The target is an ATPase from Actinomycetes.

Target sequence: MDIRITSFGHLHGPRPADAHIVLDLRAHFRDPHWDSSLRTLNARDRKVIRAVRRTPGIRQLLAATVAQVQAYASGPGAAEHPLHIAVGCAGGRHRAGVTAYLLARRLRRRGHQVDLHHRDLHRPVVDRAAA

Starting minibinder: QGESPMTLLLNFFKGIDDEEVEDQALALFFAAADGDKEAKKEFRELILKYAPEQLEDFEDFLNQ

Predicted starting complex, target first:
Amino acid sequence: MDIRITSFGHLHGPRPADAHIVLDLRAHFRDPHWDSSLRTLNARDRKVIRAVRRTPGIRQLLAATVAQVQAYASGPGAAEHPLHIAVGCAGGRHRAGVTAYLLARRLRRRGHQVDLHHRDLHRPVVDRAAA
Amino acid sequence: QGESPMTLLLNFFKGIDDEEVEDQALALFFAAADGDKEAKKEFRELILKYAPEQLEDFEDFLNQ
Repeated sequence: MDIRITSFGHLHGPRPADAHIVLDLRAHFRDPHWDSSLRTLNARDRKVIRAVRRTPGIRQLLAATVAQVQAYASGPGAAEHPLHIAVGCAGGRHRAGVTAYLLARRLRRRGHQVDLHHRDLHRPVVDRAAA
Repeated sequence: QGESPMTLLLNFFKGIDDEEVEDQALALFFAAADGDKEAKKEFRELILKYAPEQLEDFEDFLNQ
């Protein structure tokens, strides 16, 4: 099945209106200790990516989303209608971007044609300490 | 022509099943997107090591 995955930041605009599935990572998948301790790491350090990958519940979310996609793929309209999945966090970078990437890898392993778009990659970093 | 930098990265890892290399590439990718010049250099070196034929695909992304 043809799949588009869009990662986005809620701070940079609304969720994509045409998404069939929306993963909102803002509240349940934010670790306050992770954000605080990771601010002292070098941004090039893979530990930042690992922290996203190891966020409690992320692996279960990815597995549940793959199962949902397989249901759409079994539908009579699957060959004619691409599926759009939107993955969002506050800034639309590491959490949303990494999660969307990991989802895309899993869906490609299942034989889906996946295009991955990071809507807010080049947007300015929003200072969350001021919010 | 239309493939996003994230899709290019996804294609790059199609044949690579090493989580440490993947996590390093993702970290360098996001840092390079933020304009980190050392991350851009390190990302180029990573591509050259694992898939030198794909470096041209990333040049627009890296030349920001």

All structures here were predicted, and every effect on binding was computed from them rather than measured.

The first design combined E20T, E22K and A31L in the binder's second helix. E20 had formed a salt bridge with target R46, E22 had paired with target R53 and R105 and hydrogen-bonded to Y101, and A31 had rested against target A43 and R44. It ranked far worse than the start. The model could not place it reliably. Putting lysine between two arginines was a likely cause, though the three effects could not be separated.

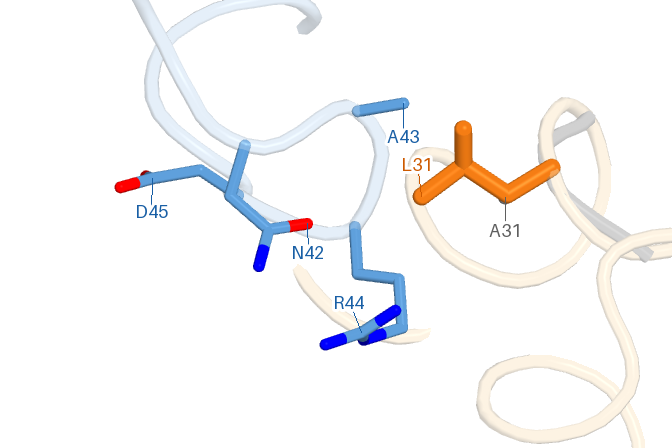
A31L, overlaid on the starting pose, with the old side chain gray, the new one orange and target residues, including A43 and R44, blue. Throughout, dashed lines are the polar contacts of just the one model drawn; the text goes by what most predictions agree on, which may be fewer bonds.

Next came N11E in the first helix, with L26Y and F29M in the second. N11 had hydrogen-bonded to target R108, L26 had lain against target I49 and Y101, and F29 against target L121. By the model, this design was less likely to bind than the start. Its position was uncertain, but tyrosine may have been too bulky for the leucine's place.

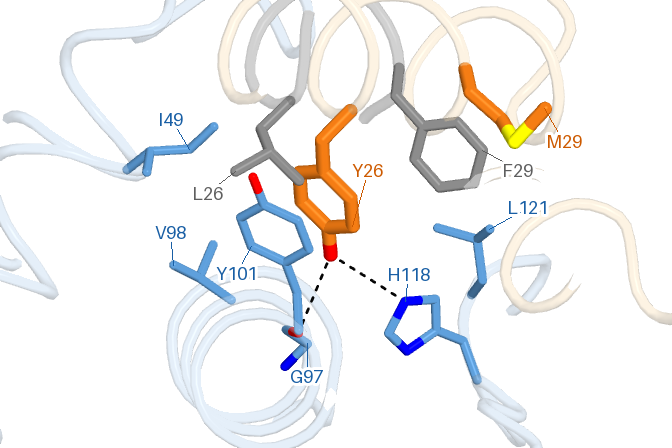
L26Y and F29M near target I49, Y101 and L121.

L10G removed a first-helix side chain that had nestled among target Y101, A104, R105 and R108. The modelled interface deteriorated sharply, leaving no dependable pose. Glycine probably emptied a hydrophobic contact and loosened the helix as well.

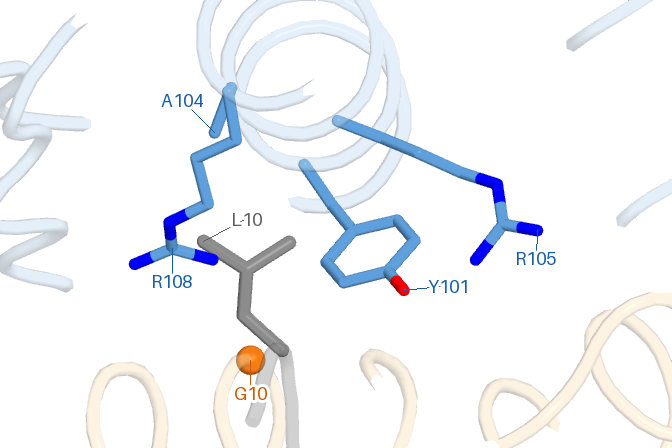
L10G among target Y101, A104, R105 and R108.

D34A, at the end of the second helix, replaced an aspartate that had formed a salt bridge with target R93. This design was predicted to bind better and became the incumbent. The alanine only grazed R93, while binder F61 gained contact with target H122 and binder F30 drew away from target I49 and V98. Charged groups must shed water to pair, so the bridge may have been worth little, and its removal may have let the binder settle differently.

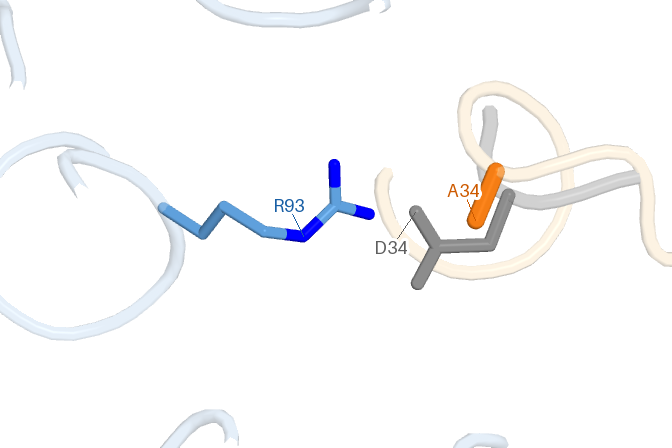
D34A beside target R93.

With A34 carried forward, L10E put a charge in place of the leucine, which now touched target L116 as well as Y101, A104, R105 and R108. The design ranked far below the incumbent and had no reliable placement. Although nearby arginines might seem to invite an acid, this result and the glycine's suggest that the site favors nonpolar bulk. Arginine's long carbon stem can itself serve as a packing surface.

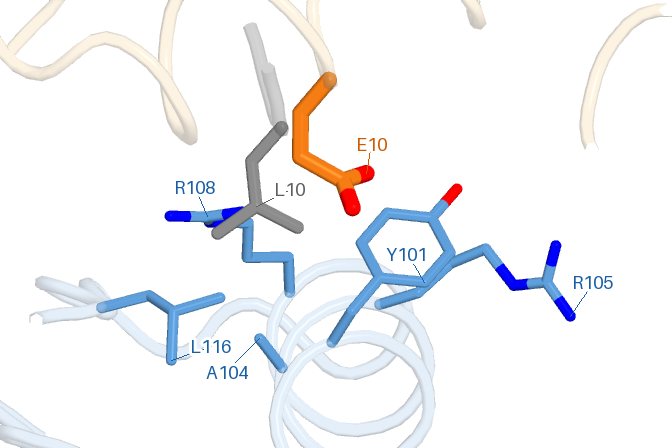
L10E with target Y101, A104, R105, R108 and L116.

F30T changed a second-helix residue whose ring had lain against target H94, G97, H118 and L121, and whose backbone had hydrogen-bonded to target R93. Predicted binding was much worse, and the model found no convincing arrangement. Threonine was presumably too short to fill the ring's space.

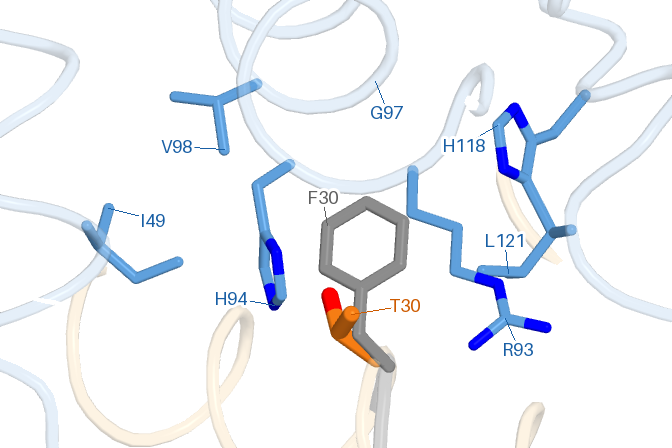
F30T facing target H94, G97, H118 and L121.

F30Q exchanged the same ring, with the same contacts, for glutamine. This design too was far less likely to bind, by the model, and could not be positioned with confidence. Greater reach than threonine's was evidently not enough, which points to a need for a broad hydrophobic side chain.

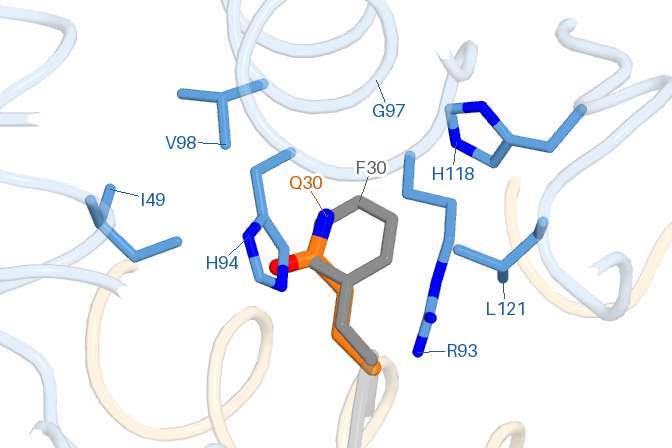
F30Q facing target H94, G97, H118 and L121.

Another design joined E19D and A31W in the second helix to F61N in the fourth. E19 had paired with target R53, A31 had brushed target A43 and R44, and F61 had leaned on target H122. It ranked far worse, with no trustworthy pose. Both designs that enlarged A31 fared badly, hinting at limited room, but each carried other substitutions that could account for the loss.

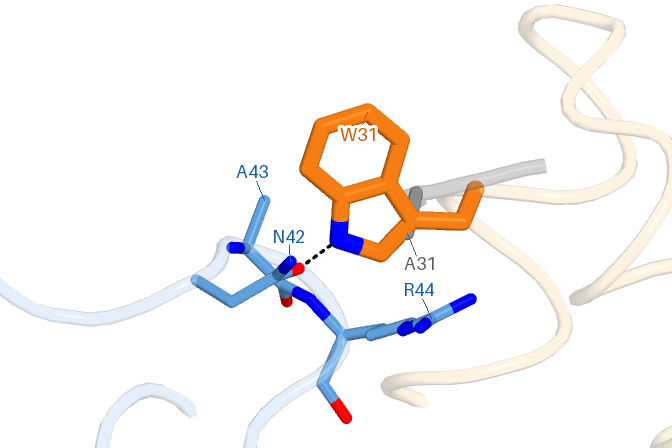
A31W beside target N42, A43 and R44.

F13M replaced a first-helix ring that had made only glancing contact with target Y101 and R105. The modelled interface improved, and this design became the incumbent. M13 packed against R105 and hydrogen-bonded to it through the binder's backbone, while binder A27 lost contact with target R44. Flexible methionine probably fitted along the arginine more easily than a rigid ring.

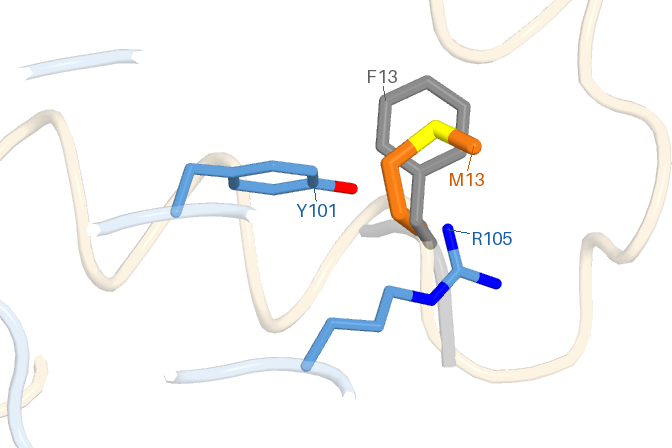
F13M with target Y101 and R105.

M13R then swapped that methionine, lying against target R105, for arginine. The result was predicted to bind far worse. The new positive charge sat close to R105, and the backbone of binder I16 lost its hydrogen bond to that residue. Repulsion was the likely cause.

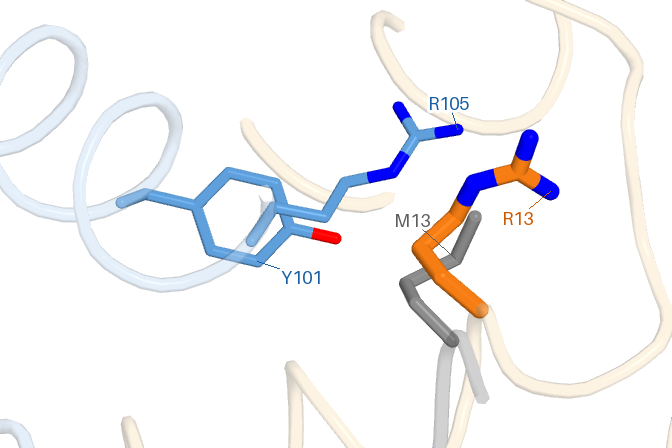
M13R with target Y101 and R105.

T7N and K14E in the first helix were tried with Q64E at the binder's C terminus. T7 had hydrogen-bonded to the backbone of target L116, K14 had lacked a steady partner, and Q64 had just reached target H122. The design ranked better, and all three substitutions joined A34 and M13 in the incumbent. N7 kept the backbone bond and also packed against and hydrogen-bonded to target D115. E14 lightly touched target R105, E64 hydrogen-bonded to target H122, and binder A27 regained target R44. The added hydrogen bonds or the greater negative charge near an arginine-rich surface may have helped, but no substitution was tested alone.

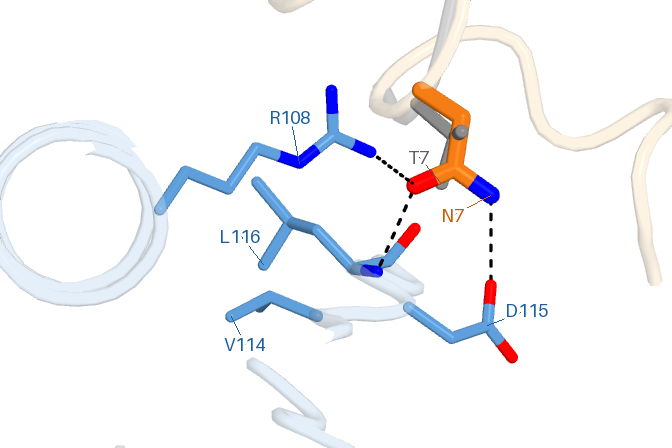
T7N beside target D115 and L116.

E19F, E22S and L28S all fell in the second helix. E19 had paired with target R53, E22 had engaged target R53, Y101 and R105, and L28 had rested on target R44. By the model, binding became far less likely, and no clear pose emerged. Removing two acids from the same arginine cluster was a plausible reason, although the lost leucine may have mattered too.

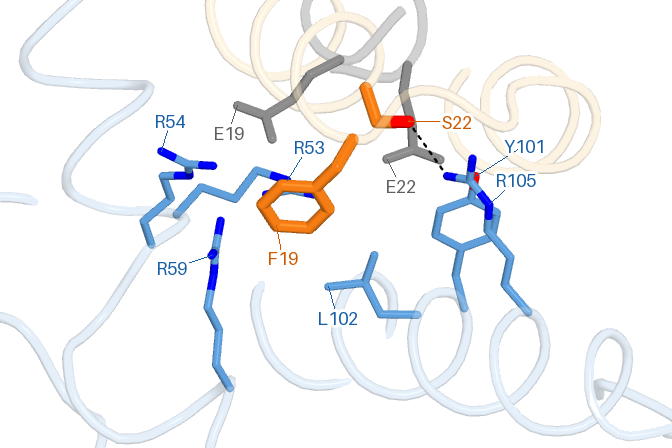
E22S and E19F near target R53, Y101 and R105.

The next design combined S4M, in the opening loop, with E19F and L26M. S4 had hydrogen-bonded to the backbone of target L116, E19 had bridged to target R53, and L26 had contacted target I49 and Y101. The modelled interface deteriorated greatly. M26 kept the leucine's partners and added target V98, but M4 had no steady contact and F19 only skimmed R53. Binder P5 and F29 also lost target L121. The missing polar bonds probably outweighed the new packing.

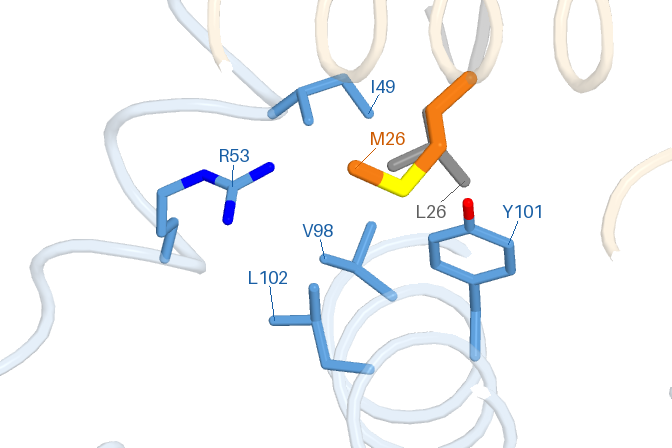
L26M among target I49, V98 and Y101.

E20R reversed the charge of a second-helix glutamate that had formed salt bridges with target R46 and R50. The ranking was essentially unchanged, and the incumbent stayed. R20 sat near the like charge of R46, while binder F30 gained contact with target R93. These contacts do not readily explain the tolerance, though they warn that a modelled salt bridge can be dispensable.

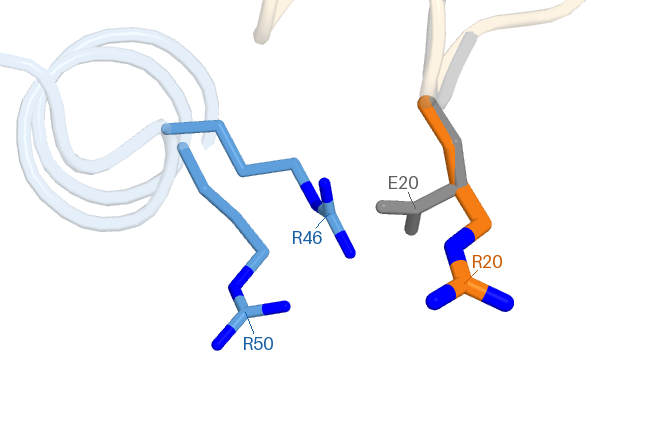
E20R near target R46 and R50.

N7V and E19D came with I16H, in the loop between the first two helices. N7 had bonded to target D115 and L116, E19 to target R53, and the I16 backbone to target R105. This design ranked far worse. H16 and D19 preserved the backbone bond and salt bridge, but V7 barely reached the target, and binder A31 and D36 lost packing against target R44. Valine's side chain cannot hydrogen-bond, making it a reasonable suspect among the three.

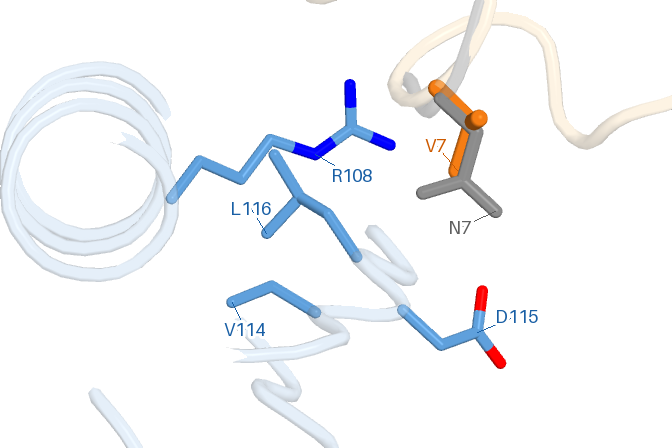
N7V near target R108, D115 and L116.

L10P, L28V and F61Y were made together. L10 had occupied the patch around target Y101 and A104, L28 had touched target R44, and F61 target H122. Predicted binding was far worse. P10 retained only target R108 and L116, neither V28 nor Y61 held a steady contact, and binder S4 and M6 lost their contacts with L116. Proline may have distorted the first helix, in addition to covering less surface than leucine.

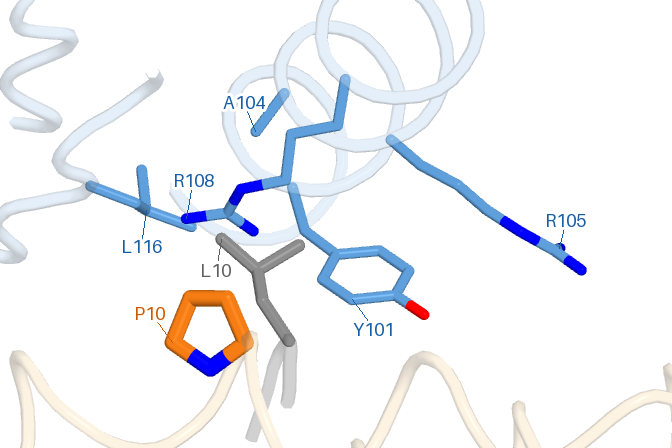
L10P with target Y101, A104, R105, R108 and L116.

N7W replaced the asparagine that had hydrogen-bonded to target D115 and the backbone of L116. The design was much less likely to bind, by the model. Tryptophan lay against D115 and bonded to the backbone of target V114, and binder E14 gained a salt bridge with target R108, but both original hydrogen bonds vanished. Threonine and asparagine had each bonded to L116, whereas valine and tryptophan did not, suggesting that a small polar residue suits this strand.

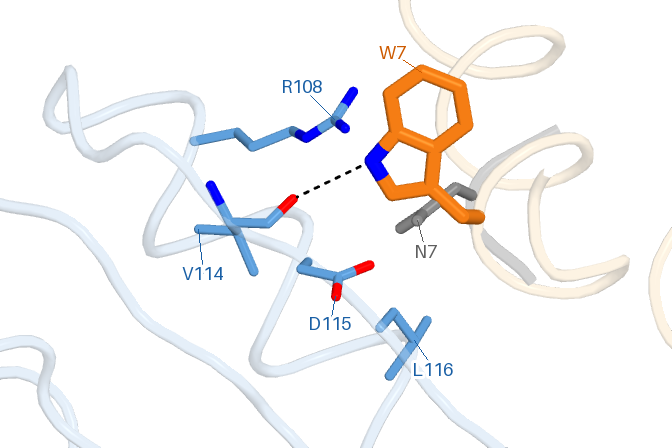
N7W beside target V114, D115 and L116.

The best design overall carried T7N, F13M, K14E, D34A and Q64E, and ranked far better than the start, with a confidently predicted interface.

Final sequence: QGESPMNLLLNFMEGIDDEEVEDQALALFFAAAAGDKEAKKEFRELILKYAPEQLEDFEDFLNE

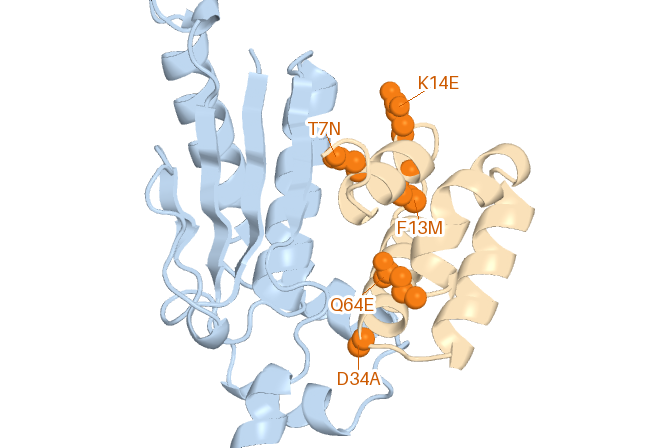
The final complex, with the target pale blue, the binder pale orange and the side chains that differ from the start as orange spheres.

Against this target, the predictions favor two hydrophobic anchors on the binder: leucine at 10, against target Y101, A104 and the neighboring arginines, and phenylalanine at 30, against target H94, G97, H118 and L121. They also favor a small hydrogen-bonding residue at binder position 7 for the target's D115 and L116, a flexible, uncharged methionine at 13 beside target R105, and alanine over aspartate at 34. The binder's glutamates at 19 and 22, facing target R53 and R105, appear worth keeping, as does a small residue at 31, although these were changed only in combinations. The same caution applies to the new glutamates at 14 and 64.

The predictions argue against shrinking either anchor or making it polar, against glycine or proline at 10, and against tryptophan at 7. Positive charge is disfavored beside target R105 but was tolerated at binder position 20, so charge is best judged site by site.